# Mutating a nanobody against kiwellin

Target, kiwellin: MISLPLPSHAISSCTGPCRDLNDCEGQLICINGKCDDDPDIGIRICPSPSPSHDCKQHGTLYCDGRRYPTYKCSPPVTSSTPAKLTNNDFSEGGDGGGPSSCDGKYHSNSERIVALSTGWFDNRSRCGRMIKITARNGRSVRAKVVDECDSMRGCDKEHAYQPPCKNNIVDGSDAVWNALGLDKDLGIVDVTWSLA

Starting nanobody (numbered sequentially, not by an antibody scheme): QVQLAESGGGLVQPGGSLRLSCSASGGISRFLEMGWYRQAPGKQRELVASINLFDGGDTNYADSVKGRFTISRDNVEKRVYLEMNNLKPEDTAVYYCNAGRFRAGYWGQGTQVTVSS

Structure prediction before any mutation:
């Protein structure tokens, strides 16, 4: 073998060889000579060689005589992550509640922005990141993550007994729905998303 | 800010029917869970019926009203309704619309329903 361990321009995916993080695609870092998930980001991109931890219900909340699960996690992020698209009003005085978690500010609904379920939001690790959302009609949009759709809290008097967010929500602005050519009166539609 | 408005309350004889309606400033399209609560004098506010957008409009009813009351959501009229049939004196209360999404929720001011001979 005449070549050195890795070409300087080669980019490795999960479990691929590396000398440093610059040899690894996206958010991966180099651990013990292999590209792997960055523990400081809190996102699992790489498949586990052992049985993967399913995203299990954390607890249960009771709202209006109904049970709603809580989640600290979300389904794995992939190149085509299944999700439900909902519509949020990110503006001050709108129906979306308080300011966005990433920056403490309200936003115009004309911005292409989203809130992500707690597990995908991942302790603000996704704040400011761009995602690509694809609808069943084949249209796609790029949107910035600005907020959390809280999957852990709700169902109290303070929140008028409204339930927590589900673990698979992309909560998009009007601009996101409009760019996808979707009628907001549908309320909820199936989409997929990926890191952009 | 979001304002919910109830209508359709009134005085009715036992066995009668009423239809309550709730609307929101800016429409109801973003609301994921809507419902009706009631409060009689000296009693705690209690859930009567709720409807959500998940699972095709799943509904929930208090045992005391099952089979007599029906909640529905009309996206064209932008309203949530409570059809109340076979009304009884114990249904007498102020009825409140409740609506919201993902921990952001709102209450209406209430509409009086009185069931009396």
């Amino acid at each position: 073998m005449i070549s050195l361990p890795l070409p300087s321009h080669a980019i490795s995916s999960c479990t691929g060889p590396c000398r440093d993080l610059n040899d690894c695609e996206g958010q991966l870092i180099c651990i013990n000579g292999k590209c792997d998930d960055d523990p400081d980001i809190g996102i699992r991109i790489c498949p586990s060689p052992s049985p993967s931890h399913d995203c299990k219900q954390h607890g249960t909340l009771y709202c209006d005589g109904r049970r709603y699960p809580t989640y600290k996690c979300s389904p794995p992020v992939t190149s085509s992550t299944p999700a439900k698209l909902t519509n949020n009003d990110f503006s001050e005085g709108g129906d979306g509640g308080g300011p966005s978690s990433c920056d403490g500010k309200y936003h115009s609904n004309s911005e292409r922005i989203v809130a992500l379920s707690t597990g995908w939001f991942d302790n603000r690790s996704r704040c400011g990141r761009m995602i690509k959302i694809t609808a069943r009609n084949g249209r796609s949009v790029r949107a910035k993550v600005v907020d959390e759709c809280d999957s852990m809290r709700g169902c109290d008097k303070e929140h008028a007994y409204q339930p927590p967010c589900k673990n698979n929500i992309v909560d998009g602005s009007d601009a996101v729905w409009n760019a996808l050519g979707l009628d907001k009166d549908l309320g909820i539609v199936d989409v997929t998303w990926s890191l952009a | 800010q979001v304002q919910l408005a109830e209508s359709g309350g009134g005085l009715v004889q036992p066995g009668g029917s009423l239809r309550l309606s709730c609307s929101a400033s800016g429409g109801i399209s973003r609301f994921l869970e809507m419902g009706w609560y009631r409060q009689a004098p000296g009693k705690q506010r209690e859930l009567v019926a709720s409807i959500n957008l998940f699972d095709g409009g799943d509904t929930n009813y208090a045992d005391s009203v099952k089979g007599r009351f029906t909640i529905s959501r009309d996206n064209v009229e932008k309203r949530v309704y409570l059809e109340m049939n076979n009304l009884k004196p114990e249904d007498t209360a102020v009825y409140y619309c409740n609506a919201g999404r993902f921990r952001a929720g709102y209450w209406g001011q209430g509409t009086q329903v009185t069931v009396s001979s």

Every structure here is computed, and each effect comes from comparing predicted interfaces rather than from measurement.

## 1. Mutant R101L

Q: Does R101L improve the nanobody's predicted affinity for kiwellin?

A: No, predicted affinity drops sharply. In the starting design, Arg101 in CDR3 forms a salt bridge with target Asp171 and hydrogen bonds to target Asn88 and the Asn87 backbone. Leucine's side chain can do none of this, which may explain why the mutant cannot be placed reliably on kiwellin. The starting design remains the current lead.

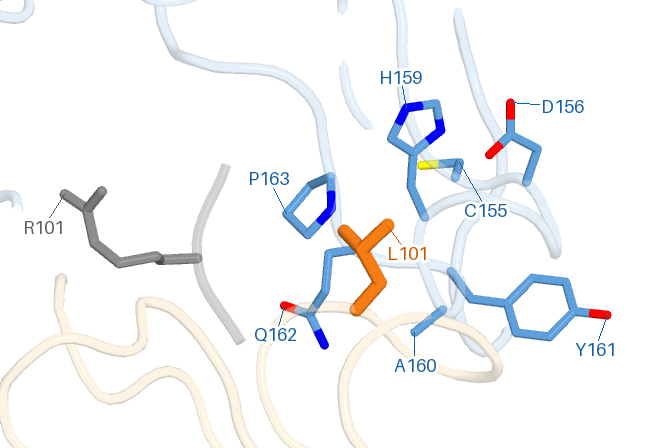
R101L overlaid on the earlier pose near target His159, Tyr161 and Gln162, with the old side chain gray, the new one orange and target residues blue. Each close-up shows one of several predicted models, with close polar atoms joined by dashes; the discussion ignores those that don't recur across predictions.

## 2. Mutant R101N, F102L

Q: Is the version with R101N and F102L predicted to be a better binder than the current lead?

A: No, it is predicted to be far poorer and is discarded. Asparagine is polar but lacks the reach and charge of Arg101. Its CDR3 neighbor Phe102 normally rests against target Thr86, Cys149, Cys165 and Ile169, and leucine offers less surface. No convincing binding arrangement emerges, and either mutation could be responsible.

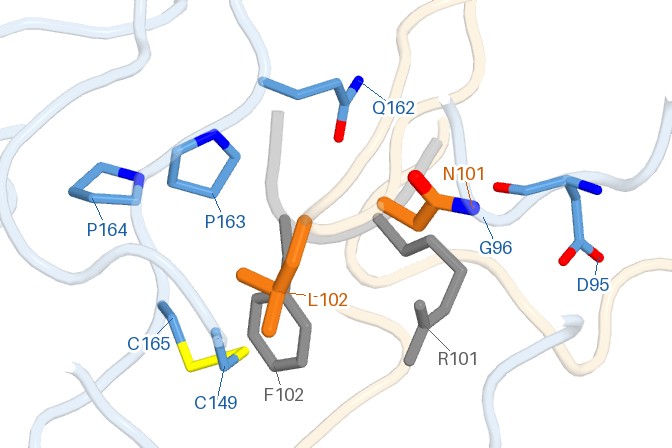
R101N and F102L overlaid on the earlier pose near target Asp95, Cys149 and Cys165.

## 3. Mutant G100A, R101F

Q: Any predicted binding benefit from G100A with R101F?

A: None. The pair is a major predicted liability, so the current lead stands. Alanine adds a methyl group where CDR3 only grazes target Gln162, while phenylalanine keeps bulk at 101 but loses the charge that pairs with target Asp171. The modelled complex is again unreliable, and the loss of Arg101 is the common thread.

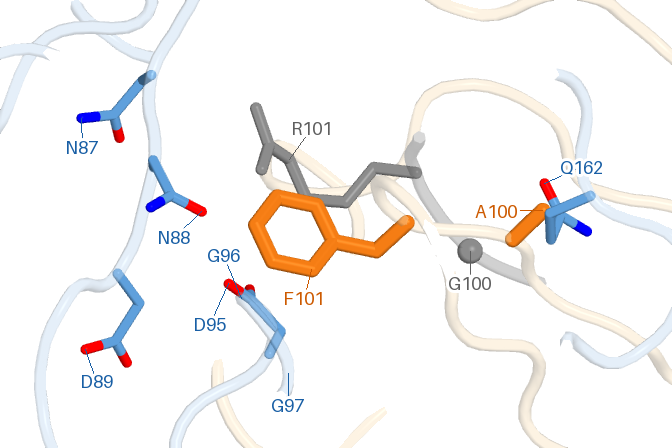
G100A and R101F overlaid on the earlier pose near target Asn87, Asn88, Asp95 and Gln162.

## 4. Mutant E33L

Q: Should E33L be considered a predicted downgrade from the current lead?

A: No, it is a predicted upgrade and is carried forward. Glu33 in CDR1 hydrogen bonds to target Tyr68, whereas Leu33 lies against target Pro163. A nonpolar side chain plausibly suits that ring and avoids the cost of partly burying a charge. Framework Asn75 also gains a hydrogen bond to the backbone of target Asp185.

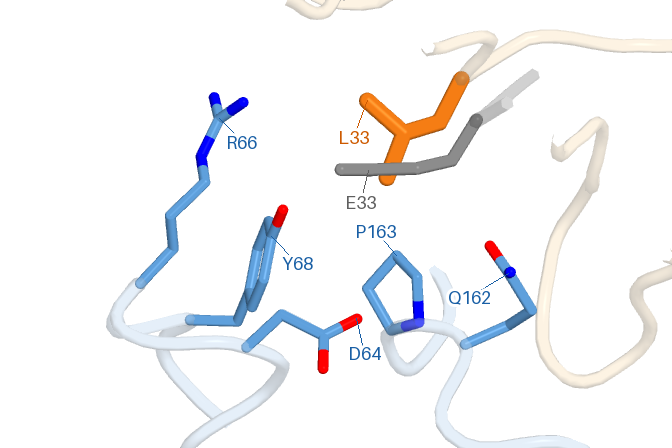
E33L with target Asp64, Arg66, Tyr68 and Pro163.

## 5. Mutant F102R, G105S

Q: Assume F102R and G105S are introduced. Is binding predicted to drop?

A: No, it is predicted to rise, and both CDR3 mutations join the current lead. The pose shifts, and Arg102 trades much of phenylalanine's packing for salt bridges with target Asp147 and Asp171 and hydrogen bonds to target Asn88 and the Glu148 backbone. Ser105, like glycine, only brushes target Ala160 and Gln162. Arginine's contacts are more conspicuous, but that does not establish which mutation helps.

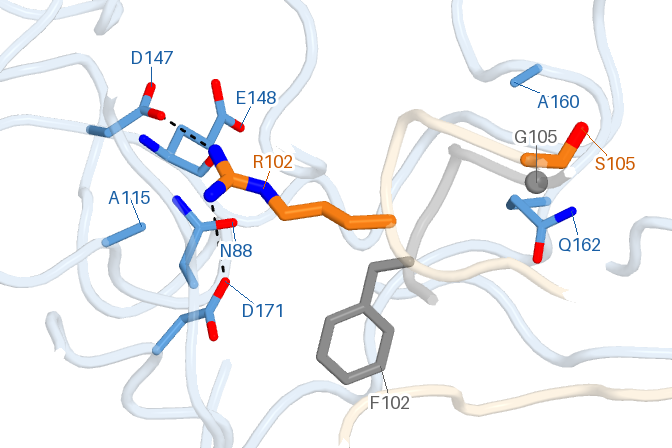
F102R and G105S with target Asn88, Asp147, Gln162 and Asp171.

## 6. Mutant F54L, R102F

Q: Do F54L and R102F together improve predicted affinity?

A: Yes, predicted affinity improves, and the current lead now carries E33L, F54L and G105S. In CDR2, Phe54 touches target Thr86 and Ile188, while the smaller Leu54 meets target Lys166. The restored Phe102 gives up the salt bridges to settle against target Cys149, Cys165, Ile169 and Asp171. This site apparently accommodates either a ring or a positive charge, though neither mutation can be credited alone.

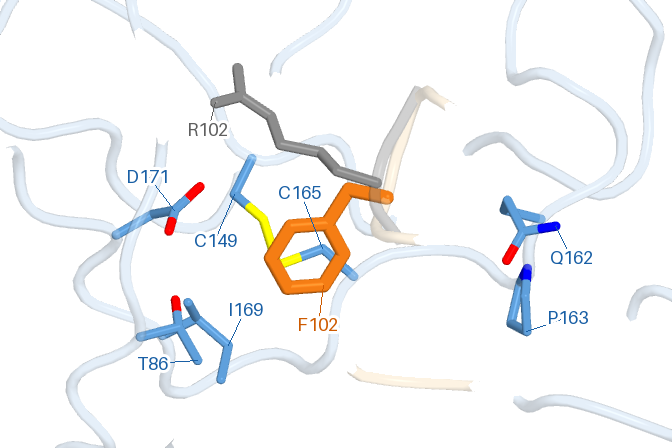
R102F with target Cys149, Cys165, Ile169 and Asp171.

## 7. Mutant N52D

Q: Is the N52D version expected to bind better than the current lead?

A: No, they are predicted to be on par, and N52D is not kept. Asn52 in CDR2 scarcely reaches target Tyr68. Aspartate adds only a glancing contact with target Arg66, so its charge probably finds little to do.

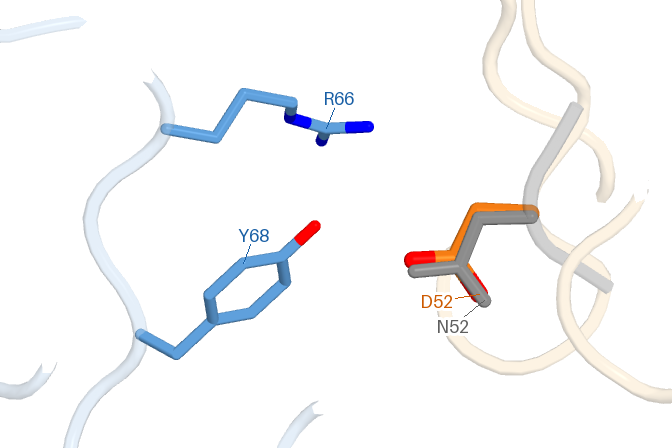
N52D with target Arg66 and Tyr68.

## 8. Mutant D55Y, F102L

Q: Is any binding benefit expected from D55Y with F102L?

A: None. The pair is a predicted liability and is dropped. Asp55 in CDR2 forms a salt bridge with target Lys166, which tyrosine replaces with packing against target Lys166, Ile169 and Ile188. Leu102 still touches target Cys149 and Cys165 but no longer Ile169 or Asp171. Both the lost charge pair and the thinner CDR3 packing could contribute.

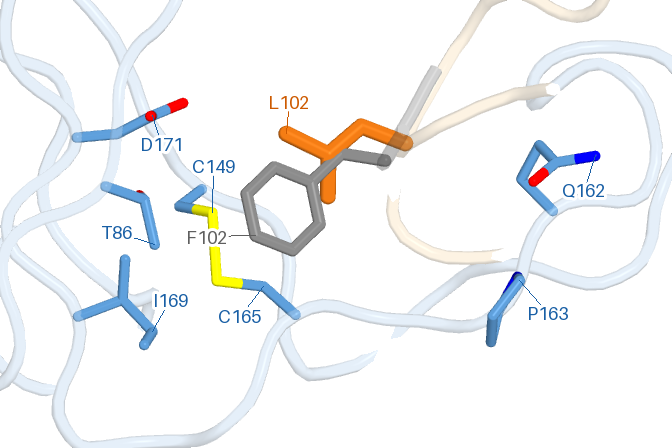
F102L with target Cys149, Cys165, Ile169 and Asp171.

## 9. Mutant L53V, R103L

Q: Does L53V with R103L count as a predicted downgrade?

A: Yes, a large one, so the current lead holds. Leu53 in CDR2 leans on target Gly187 and Ile188, while the shorter valine hardly reaches Ile188. In CDR3, Arg103 forms a salt bridge with target Asp147 and hydrogen bonds to the target's Gly96 backbone; leucine merely touches target Gly97 and His159. Packing and polar contacts disappear together, so their costs cannot be separated.

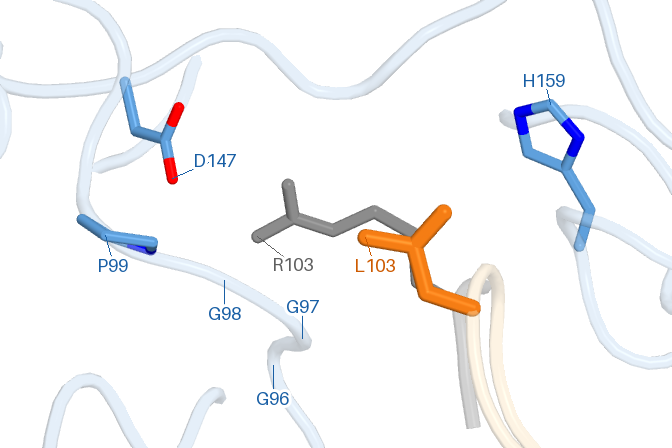
R103L with target Gly96, Gly97, Asp147 and His159.

## 10. Mutant R30H, R101Q

Q: Suppose R30H and R101Q are made. Is binding predicted to drop?

A: Yes, it is predicted to drop steeply, and neither is kept. Arg30 in CDR1 forms salt bridges with target Asp89, Asp95 and Asp174, as Arg101 does with target Asp171. The replacements lose these but still hydrogen bond, His30 to target Asn87 and Asp95, and Gln101 to target Asp171 and the Asn87 backbone. Hydrogen bonding seems a poor substitute for positive charge on this acidic surface.

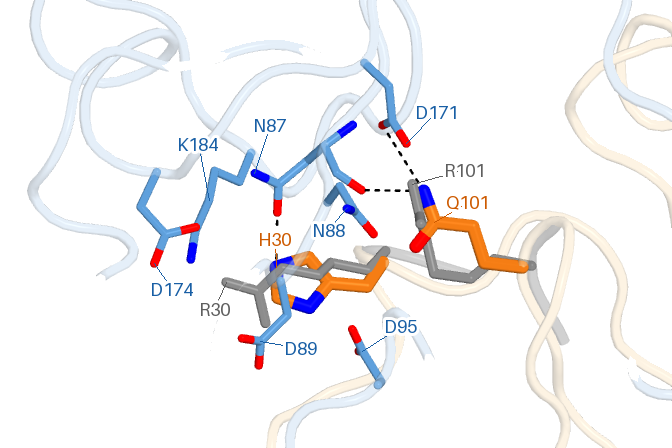
R30H and R101Q with target Asn87, Asp89, Asp95, Asp171 and Asp174.

## 11. Mutant R30N

Q: Does R30N improve the computed affinity?

A: No, computed affinity drops, and Arg30 stays. The short, neutral asparagine hydrogen bonds to target Asp95 but loses target Asn87, Asn88, Asp89 and Asp174. This single mutation shows that Arg30 matters in its own right, probably because its length and charge let it span the aspartate cluster.

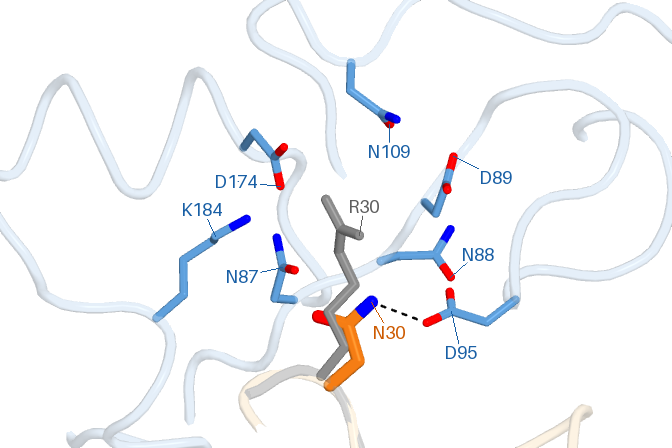
R30N with target Asn87, Asp89, Asp95 and Asp174.

## 12. Mutant N52D, D58S

Q: Is the N52D and D58S version a better predicted binder than the current lead?

A: No, they come out about even, and the current lead is unchanged. Ser58 loses the salt bridge that Asp58 makes with target Arg66, and Asp52 takes it over. One CDR2 aspartate appears to stand in for the other. Nearby, target Lys166 loses its salbridge partner, binder Asp55, but gains a backbone hydrogen bond with binder Leu54.

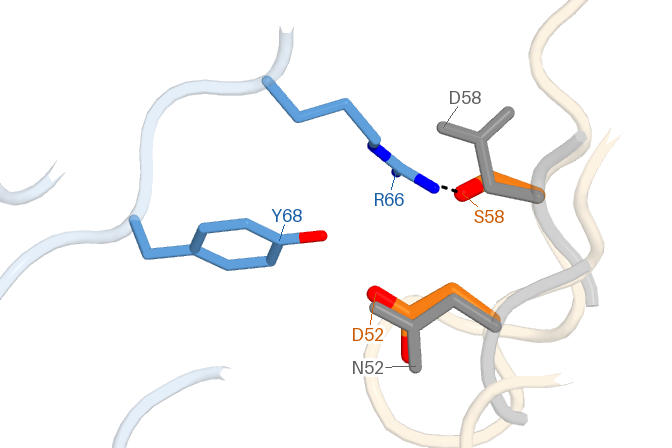
N52D and D58S with target Arg66 and Tyr68.

## 13. Mutant L33E, S105G

Q: Any modelled binding benefit from L33E with S105G?

A: None. Restoring these starting residues is a heavy predicted liability and is rejected. Glu33 leaves target Pro163 to hydrogen bond with target Tyr68 and pair with target Arg66, but binder Asp58 loses its own salt bridge to that arginine. Gly105 gives up the packing that Ser105 now makes on target Gln162. The result agrees with mutant 4 in favoring Leu33, though serine's share is unknown.

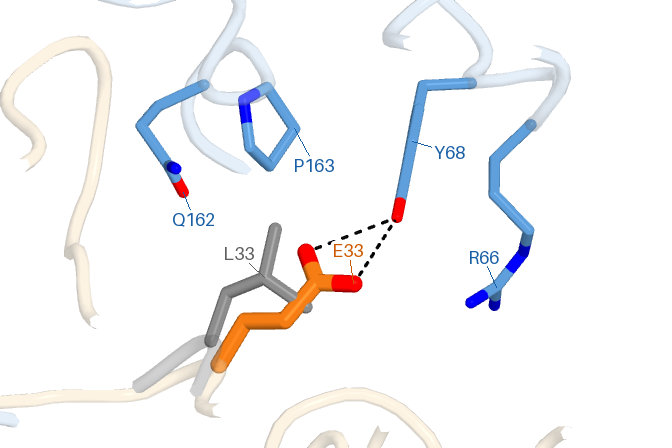
L33E with target Arg66, Tyr68, Gln162 and Pro163.

## 14. Mutant S29P, L54K

Q: Should S29P with L54K be regarded as a predicted downgrade?

A: Yes, a severe one, and it is set aside. Ser29 in CDR1 only skims target Lys184, Asp185 and Gly187, but proline could distort the loop leading into binder Arg30. Lys54 puts a positive charge where leucine touches target Lys166, inviting repulsion. With no trustworthy model of this complex, both explanations are conjecture.

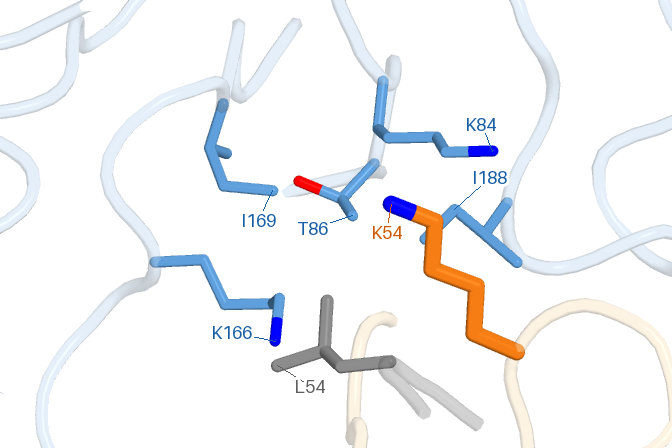
L54K overlaid on the earlier pose near target Lys84, Lys166 and Ile188.

## 15. Mutant Y106K

Q: Assume Y106K is introduced. Is binding predicted to fall?

A: No, it is predicted to rise, and Y106K enters the current lead. Tyr106 in CDR3 hydrogen bonds to the backbone of target Gly94 and touches target Asp95; lysine keeps only the latter contact. Binder Phe31 gains contact with target Asp95, and binder Phe102 with target Thr86. Positive charge may suit this acidic region, but Lys106 forms no salt bridge, so the contacts do not fully explain the gain.

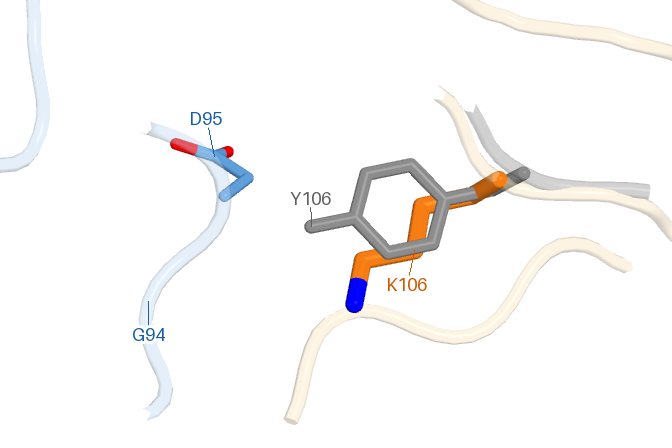
Y106K with target Gly94 and Asp95.

## 16. Mutant R101E

Q: Does R101E raise the expected affinity for kiwellin?

A: No, expected affinity falls greatly, and Arg101 is retained. Glutamate loses the hydrogen bonds to target Asn87 and Asn88 and places a negative charge beside target Asp171. An attraction thus probably becomes a repulsion.

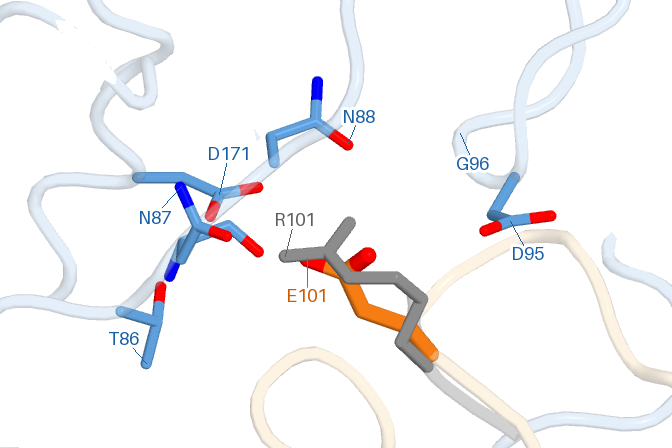
R101E with target Asn87, Asn88, Asp95 and Asp171.

## 17. Mutant L32E, F102R

Q: Is the version with L32E and F102R predicted to bind better than the current lead?

A: No, they are predicted to be level, and neither mutation is adopted. In CDR1, Leu32 touches target Thr86, whereas Glu32 touches target Pro163. Arg102 again forms salt bridges with target Asp147 and Asp171, keeping contact with target Cys149 and Cys165 but losing Thr86 and Ile169. Charge pairing may offset the lost packing, although L32E clouds the comparison.

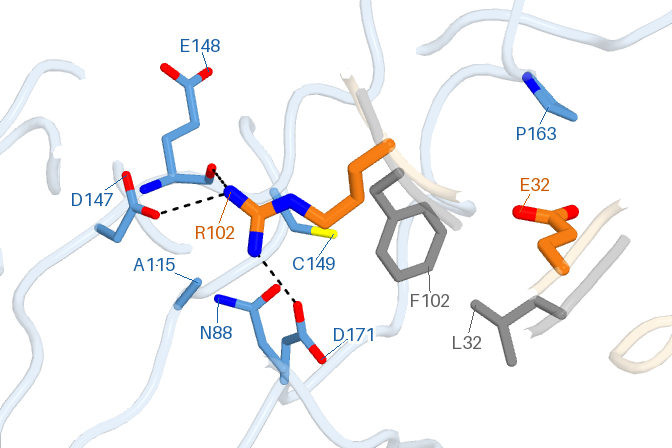
L32E and F102R with target Asp147, Cys149, Pro163 and Asp171.

## 18. Mutant L33P

Q: Is L33P a predicted downgrade from the current lead?

A: Yes, a large predicted downgrade, so Leu33 stays. Leucine rests on target Pro163, while the proline mutant finds no dependable placement. Being nonpolar is evidently not enough here: proline restricts the backbone and removes its amide hydrogen, which may disturb the end of CDR1.

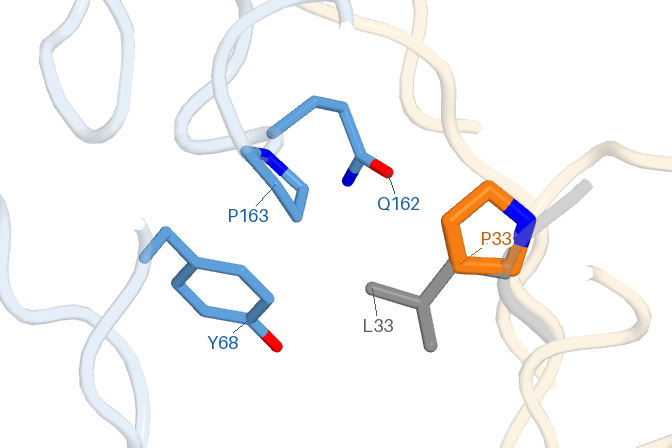
L33P overlaid on the earlier pose near target Tyr68, Gln162 and Pro163.

## What kiwellin wants from a binder

The best design is mutant 15, which carries E33L, F54L, G105S and Y106K. Its interface is modelled with confidence, and it is predicted to bind far better than the starting nanobody.

Its sequence: QVQLAESGGGLVQPGGSLRLSCSASGGISRFLLMGWYRQAPGKQRELVASINLLDGGDTNYADSVKGRFTISRDNVEKRVYLEMNNLKPEDTAVYYCNAGRFRASKWGQGTQVTVSS

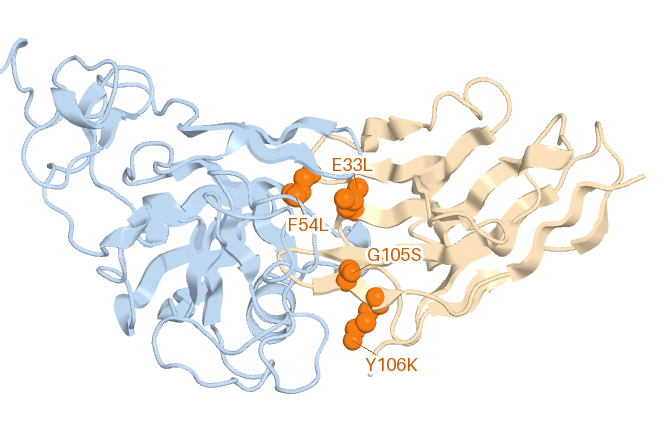
The whole final complex, with kiwellin pale blue, the nanobody pale orange and side chains that differ from the start as orange spheres.

Above all, the predictions favor long, positive side chains facing kiwellin's aspartates: binder Arg101 at target Asp171, and binder Arg30 at target Asp89, Asp95 and Asp174. Binder Arg103 at target Asp147 probably belongs with them, though it is changed only in a pair. Lysine is preferred to tyrosine at binder position 106, beside target Asp95.

Around these charges, the predictions favor close packing, with binder Leu33 on target Pro163 and binder Phe102 on target Cys149, Cys165 and Ile169. Arginine appears to be a workable alternative at 102. Support for the binder's Leu53, Leu54, Asp55 and Ser105 comes only from paired mutations, and an aspartate at either 52 or 58 seems able to serve target Arg66.

The predictions disfavor neutral or acidic replacements for Arg101, asparagine at 30, and glutamate or proline at 33. Leucine at 102 or 103, proline at 29 and lysine at 54 appear only in poorer double mutants and call for caution.